How can a small protein grip a surface that is greasy in one place and polar in the next? On this bacterial AAA family ATPase, exposed hydrophobic helices lie beside a glycine-rich loop and charged side chains. A binder must cover the nonpolar surface without stranding polar groups that would otherwise bond to water. Every structure and binding effect described here is predicted by computation, not measured.

Target: MVKIFSPKQQNPNFLSNKLIGIDEQKKTLEAFCQFVWSQDWQEQSKTLHFMSTILLYGPPGTGKTSLLKEIANNFEINGIKYYRESLDLLVDKELGETSKAIKELFDQIIEQGKCGKKVFLQLDDIDSVLSSRFMSNESSGVRRGVNTFLIQLDELLQIEFEYTPIIAATTNMFSNLDSAIKRRFSLKIKVDPILNRMQLEDLLSPIEKIIGSQLQINYDLIESITKEKKLTPYDIILVMQKLFLNSLIGNEIKFQQFTDELNSSESSKVSFEKQEQAYSLLQ

Starting minibinder: EITFEDLLRRLKNSDGDELLFELNFVEDEELRELWKKVFKKYRELRRRSHHHHHHHHHELDKIFEILATFLSFFYIYSDQPGPGSYYRFFRRQ

Folding the sequences together gives this model.
Amino acid sequence: MVKIFSPKQQNPNFLSNKLIGIDEQKKTLEAFCQFVWSQDWQEQSKTLHFMSTILLYGPPGTGKTSLLKEIANNFEINGIKYYRESLDLLVDKELGETSKAIKELFDQIIEQGKCGKKVFLQLDDIDSVLSSRFMSNESSGVRRGVNTFLIQLDELLQIEFEYTPIIAATTNMFSNLDSAIKRRFSLKIKVDPILNRMQLEDLLSPIEKIIGSQLQINYDLIESITKEKKLTPYDIILVMQKLFLNSLIGNEIKFQQFTDELNSSESSKVSFEKQEQAYSLLQ
Amino acid sequence: EITFEDLLRRLKNSDGDELLFELNFVEDEELRELWKKVFKKYRELRRRSHHHHHHHHHELDKIFEILATFLSFFYIYSDQPGPGSYYRFFRRQ
Repeated sequence: MVKIFSPKQQNPNFLSNKLIGIDEQKKTLEAFCQFVWSQDWQEQSKTLHFMSTILLYGPPGTGKTSLLKEIANNFEINGIKYYRESLDLLVDKELGETSKAIKELFDQIIEQGKCGKKVFLQLDDIDSVLSSRFMSNESSGVRRGVNTFLIQLDELLQIEFEYTPIIAATTNMFSNLDSAIKRRFSLKIKVDPILNRMQLEDLLSPIEKIIGSQLQINYDLIESITKEKKLTPYDIILVMQKLFLNSLIGNEIKFQQFTDELNSSESSKVSFEKQEQAYSLLQ
Repeated sequence: EITFEDLLRRLKNSDGDELLFELNFVEDEELRELWKKVFKKYRELRRRSHHHHHHHHHELDKIFEILATFLSFFYIYSDQPGPGSYYRFFRRQ
């Protein structure tokens, strides 16, 4: 049988710009990965009923995928095997090919783990394939994909490795994710940073320095507006683009325009929370 | 996967018309038009720097640094594969 998916080891990439507003989440993730790959894992995971599984969830544009890449990059010196896949790019229109791709992925991860390697598998946007079997419009392909993922993950978690593979996933649609899938993720971290003054300075000052500051930025006011409106870093970046791109084409810009745009912006976090609440009522 | 260094190389070497063609990932029409105007200005300055070397390098570097900064934000924060992601913007060809 011809393979339809051949997982390929990747090197995590890291930009010079740091993710902003997620230091607590980063520290938690680093500590968890160190624990999974410690000598204590095999006994303590059984006692605590922990699985080597991470789920990052929250609004889009909060840096979930980049956070997992940064975590993997921090262990690159230790010789990890890093795999990153988007399950929606594996979707095909023929029956069973999604399930076969999932099996082939897990076979590769298990093979590397049995060779004594530290394996970090990153799965982006898993709700695209692993949505609720009860809310699916159902193609039997979705139902088989969910069932195959559960079988393969459970098989992996029963194996005693020298270093247990870490399975880390992201989703923007937590409530749409199949409930049995959710139960297989031990470490669930919501990524929805709301920035304080210092973090806002870290975000805005690089561009402010380049422009030579035509603006008298009042960071206390920006913090007040963004906290009240629950604007994420991405929400703020969109407003920054509108303001600073206008400056590049020669338009006069004023700080009042920035605060007006912030006040009129829609919060990605509020939209996410409304969407999650609606999905929860349907279940 | 495209590295950020590859993205910067494309920005520096790209004729602005190719990047304008790929701006479909920007859903906000006002913002899309601003990007188009900035790329047009960048292209003009790049063309002039070939003819008037010393006077246009500072302004060109300034615009490049701001564009690179916003591309880095997209690379970091628009990290979901799918419609409108920076992966679509930079993977099409």

Each mutant is made from the best design so far and compared with it. Residues belong to the binder unless marked as the target's.

What does W35L+F73Y+Y75F do to the starting design?

Result: It is predicted to bind far worse. On helix 3, leucine cannot make W35's hydrogen bond to target Q241. On helix 4, Y73 bonds to the backbone of target L203, but F75 loses target L15 and, lacking a hydroxyl, the bond to target K69. Lost polar contacts may explain the drop.

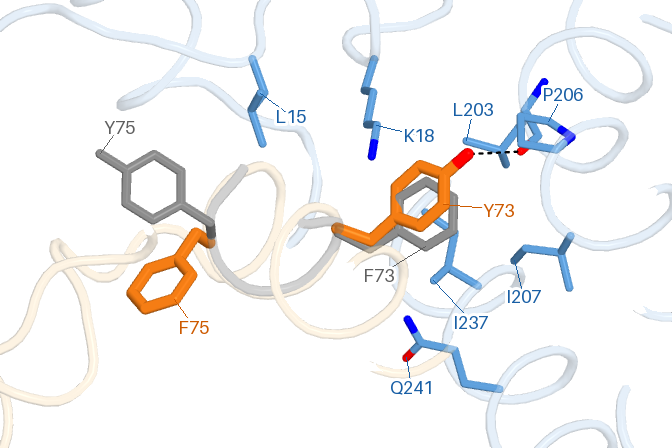
F73Y and Y75F near target L15, L203 and I237, with old side chains gray, new ones orange and target residues blue. These views use one predicted model apiece and draw its polar contacts as dashes; the description keeps to bonds found in a majority of the models.

How does E65M+F73M+Y75F fare?

Result: The combination is predicted to be neutral. M65 adds target F14 to its contact with target I210, and flexible, nonpolar M73 still reaches target I237 and M240. F75 again loses target K69, so that bond seems dispensable, unless the methionines compensate.

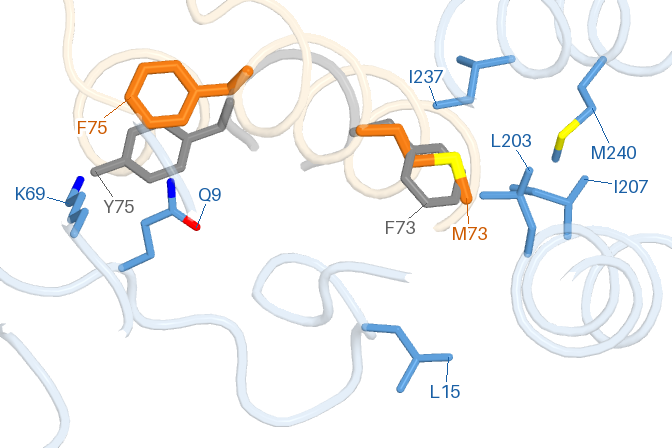
F73M and Y75F with target L15, K69, I237 and M240.

What follows from K37L+K62L+E65D+Q80A?

Result: Predicted affinity falls. L37 and D65 keep their predecessors' partners, but L62 lets go of target I211, and the short loop residue A80 no longer reaches target N172. Either loss could contribute.

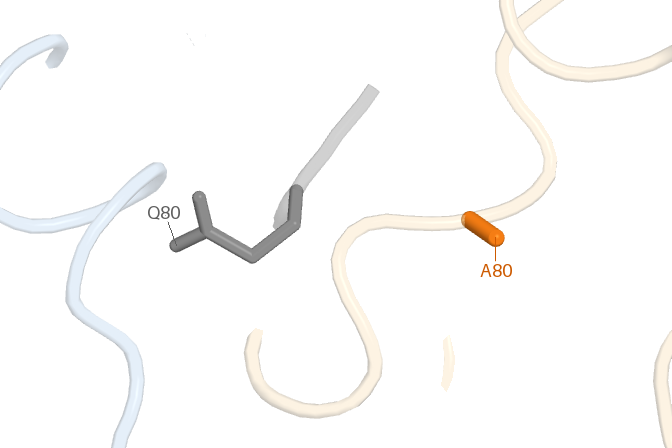
Q80A, with the old binder overlaid on the new pose and no target residue close enough to draw.

What about L31P+I66P+Y87H?

Result: These changes are predicted to be harmful. P31 loses its hold on target Q241 and K242, and P66 gives up target I211 and L248. H87 trades a hydrogen bond to target R84 for one to target D88. Proline lacks a backbone NH and may distort helices 3 and 4.

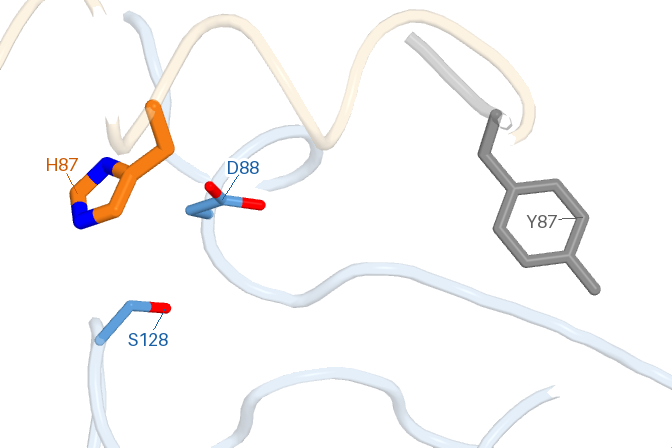
Y87H near target D88 and S128, with the old binder overlaid on the new pose.

How does the binder respond to E1P+F4V+K41N+F70I?

Result: Predicted affinity falls sharply. P1 forfeits salt bridges to target K69 and R84, V4 leaves target L15, and N41 misses the backbone of target L248. Smaller I70 abandons target I207, M240 and L245, probably underfilling a hydrophobic hollow, though the losses cannot be separated.

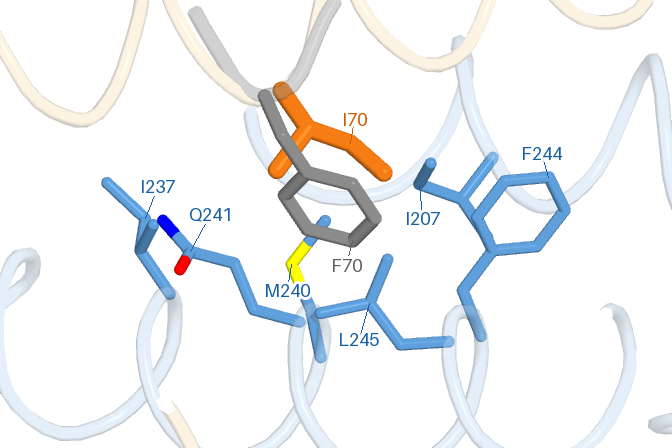
F70I among target I207, M240, Q241, F244 and L245.

What is the effect of I63N+F73Y+R88S?

Result: This mutant is predicted to bind better and becomes the best design so far. N63 still touches target L248, Y73 retains only target I237, and position 88 has no lasting contact before or after. These contacts do not explain the gain. It may come from the binder resettling, which lets E30 pair with target K242 and brings I66 against target F244 and L67 against target L248.

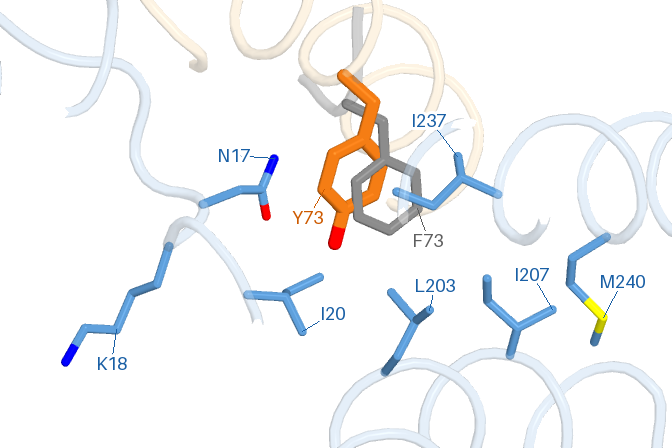
F73Y with target L203, I207, I237 and M240.

With those changes carried forward, what does F4N+L31A+L67M+G82S do?

Result: The set is computed to be unfavorable. N4 leaves target S16 and A31 loses target Q241, while M67 preserves leucine's contacts and S82 only grazes target R84. F74 and Y77 also shed contacts as the binder moves, so looser packing is a plausible cause.

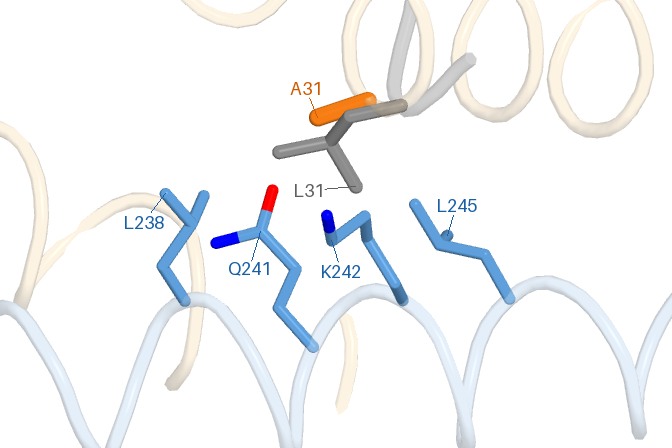
L31A beside target L238, Q241, K242 and L245.

What happens with E30N+W35K+I76V?

Result: It is predicted to be strongly deleterious. Uncharged N30 loses the salt bridge to target K242, K35 releases target Q241 and L245, and V76 exchanges target N17 for K18. Both replacements of W35 accompany large drops, hinting that its broad ring and hydrogen-bonding NH matter.

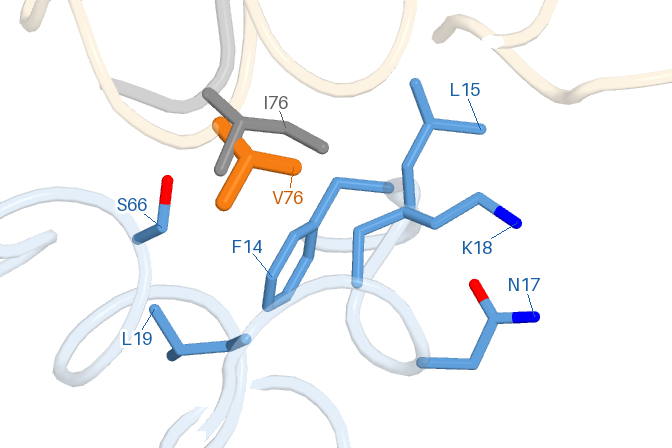
I76V near target L15, N17, K18 and L19.

How does K41R+L67Y+Y75L+F90Y compare?

Result: It is predicted to bind much worse. No reliable placement emerges, so new contacts cannot be read. Beforehand, K41 bonded to the backbone of target L248 and L67 lay against target F244 and L248, while Y75 and F90 contributed little contact. Crowding at position 67 is one possibility.

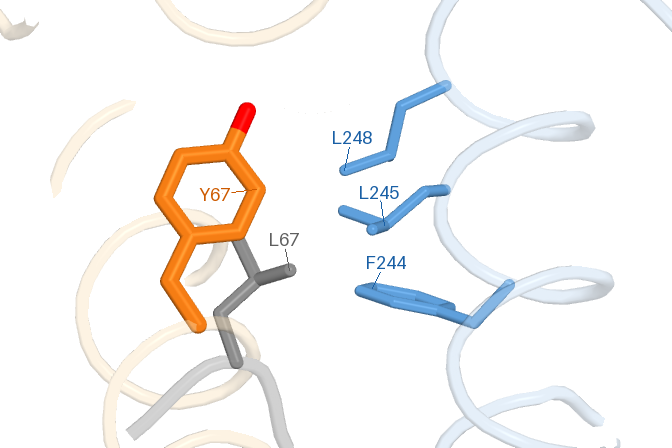
L67Y with target F244, L245 and L248.

What comes of I66V+F70L+F74H+Q80L?

Result: The changes are predicted to be harmless, with no gain to carry forward. V66 keeps target I210 and F244, and L70 keeps all of phenylalanine's partners except target I237. H74 retains only target Y234, and L80 makes no lasting contact. Somewhat smaller hydrophobic side chains apparently can serve at 66 and 70.

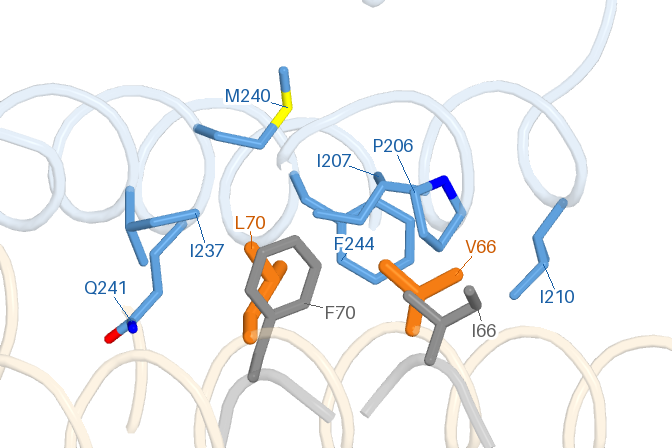
F70L and I66V facing target I207, I210, M240 and F244.

Does E1L+Y42E+L67A alter binding?

Result: Predicted affinity falls steeply. L1 cannot form the salt bridge to target K69, E42 leaves target L248, and A67 reaches neither target F244 nor L248. Introducing a charge and shortening a side chain beside the same greasy patch probably uncovers it.

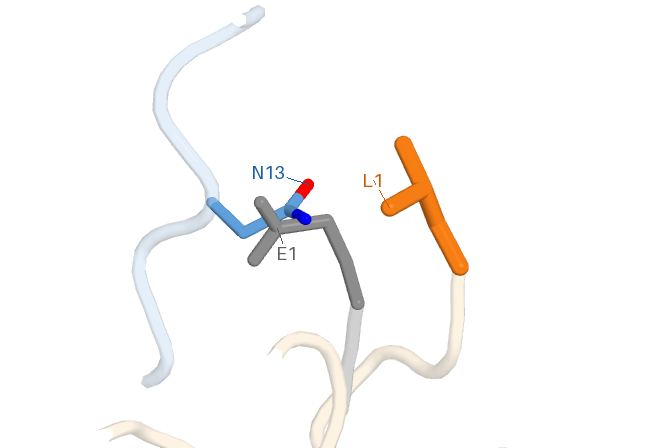
E1L near target N13, with the old binder overlaid on the new pose.

Where does T3I+L34I+L67Y+F70L lead?

Result: It is computed to be highly unfavorable, and the complex cannot be modelled with confidence. T3 had only brushed target L15, whereas L34 had rested against target K242, L245 and N246. F70L was tolerated earlier, and both L67Y mutants lack a dependable placement. Suspicion therefore falls on the bulky tyrosine, without proof.

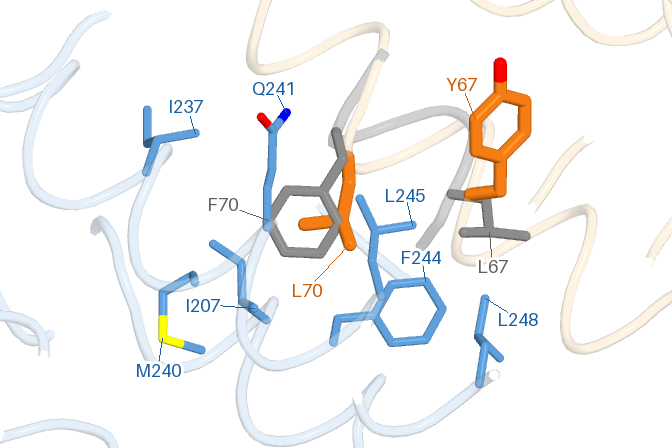
F70L and L67Y with target I207, F244, L245 and L248.

What does F4Y+L31V+T69I+F74H bring?

Result: Predicted affinity rises, making this the best design so far. T69 had merely skimmed target N17, but nonpolar I69 lies against target P206 and I207. H74 gives up target L238 and hydrogen-bonds to target Y234 and Q241, which phenylalanine cannot do. Y4 loses contact and V31 keeps only target K242. Positions 69 and 74 are the likely contributors, although F74H also appeared in a neutral mutant without those bonds.

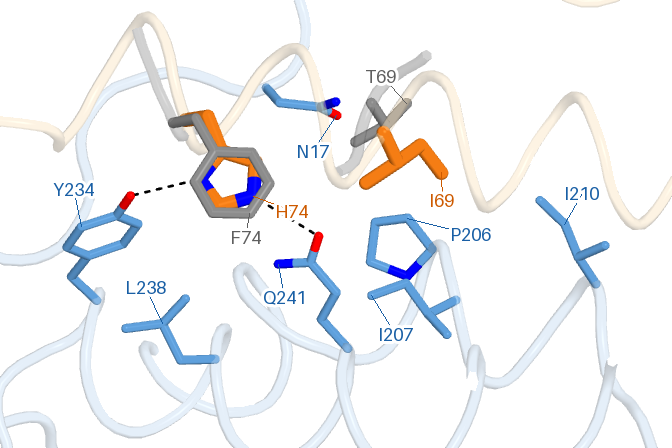
F74H and T69I with target P206, I207, Y234 and Q241.

On this new background, what does I66V+Y75F+R91S do?

Result: Predicted affinity is about unchanged, and the changes are not kept. V66 loses target I211 but holds target I210 and F244. Position 75 only brushes target S66 with either ring, and position 91 remains peripheral, so little seems to be at stake.

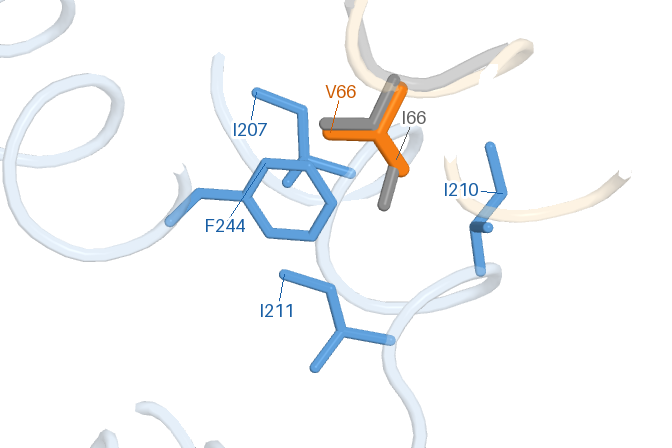
I66V beside target I207, I210, I211 and F244.

How about T3Y+Y77Q+F89V?

Result: The mutant is predicted to bind worse. Y3 gains target F14 and a hydrogen bond to target K69. Q77, however, makes only backbone bonds to target T62 and G63, where tyrosine reached target L19, P233 and Y234 and bonded to the backbone of target I20. In the tail, V89 loses the patch around target Y83 and L105. Removing these rings probably outweighs the gain.

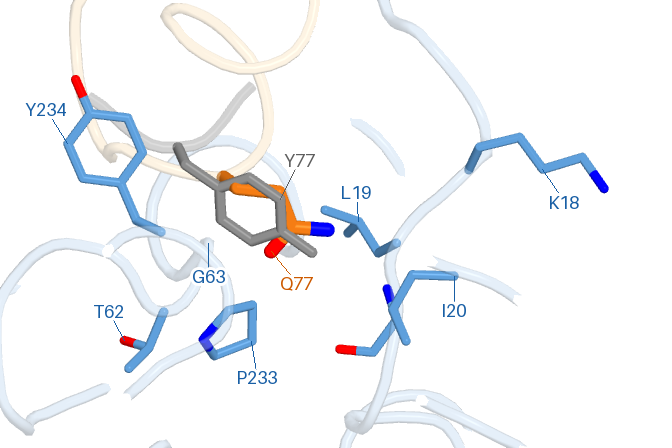
Y77Q among target L19, I20, T62, G63, P233 and Y234.

What is the outcome of Y4W+K62F+F89M?

Result: Together they are predicted to be very harmful. W4 picks up target F14, and F62 touches target I210 as lysine did. M89, like valine, loses target Y83, E85, L105 and Q108, suggesting that hydrophobicity alone cannot replace the ring there.

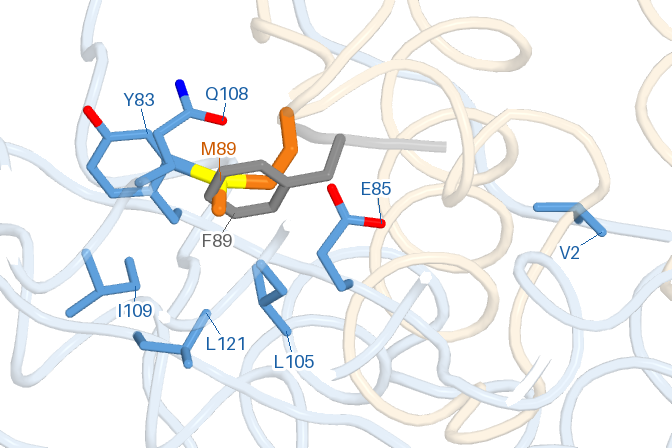
F89M with target Y83, E85, L105 and Q108.

What does F70V+Y75A+Y87E yield?

Result: A large fall in affinity is predicted. V70 loses target I207, I237 and M240, while A75 stays marginal. E87 exchanges contacts along target R84 to S86 for salt bridges with target K69 and R84. Valine, like isoleucine, branches close to the backbone and may not reach across the hollow as leucine can.

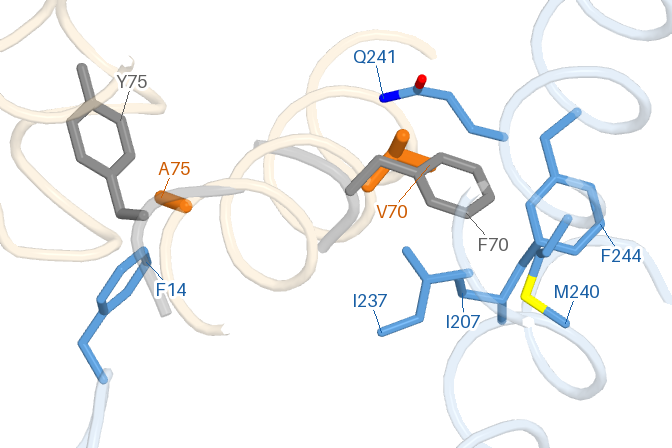
F70V and Y75A with target I207, I237, M240 and F244.

The best design overall carries I63N+F73Y+R88S and F4Y+L31V+T69I+F74H, and it is predicted to bind better than the start.

Final sequence: EITYEDLLRRLKNSDGDELLFELNFVEDEEVRELWKKVFKKYRELRRRSHHHHHHHHHELDKNFEILAIFLSYHYIYSDQPGPGSYYSFFRRQ

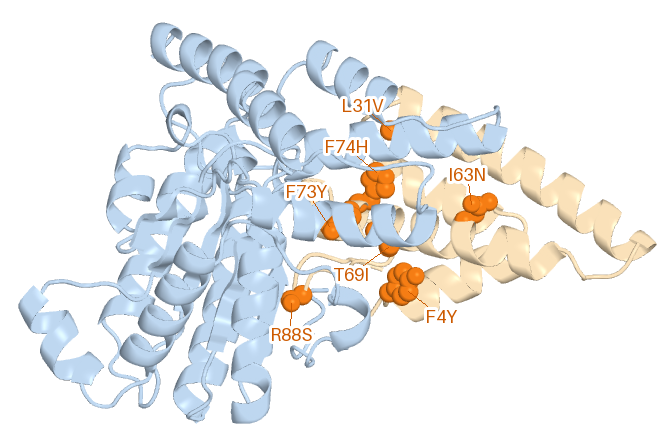
The final complex, with the target pale blue, the binder pale orange and side chains that differ from the start as orange spheres.

What does this target want from a binder? Changes always came in groups, so preferences at single positions are inferences. The predictions favor a hydrophobic face on helix 4, covering target P206, I207, I210, F244 and L248: isoleucine or valine at 66, leucine at 67, isoleucine at 69, and phenylalanine or leucine at 70. Around it, they favor rings that also hydrogen-bond, namely W35 to target Q241, H74 to target Y234 and Q241, and Y77 to the backbone of target I20. Acidic D28 and E30 complement target K242, and F89 holds the tail against target Y83 and L105. Positions 73 and 75 appear more forgiving.

The predictions disfavor proline in the contacting helices, tyrosine or alanine at 67, isoleucine or valine at 70, and losing the rings at 35, 77 or 89. In these models, new salt bridges or peripheral contacts do not make up for such losses.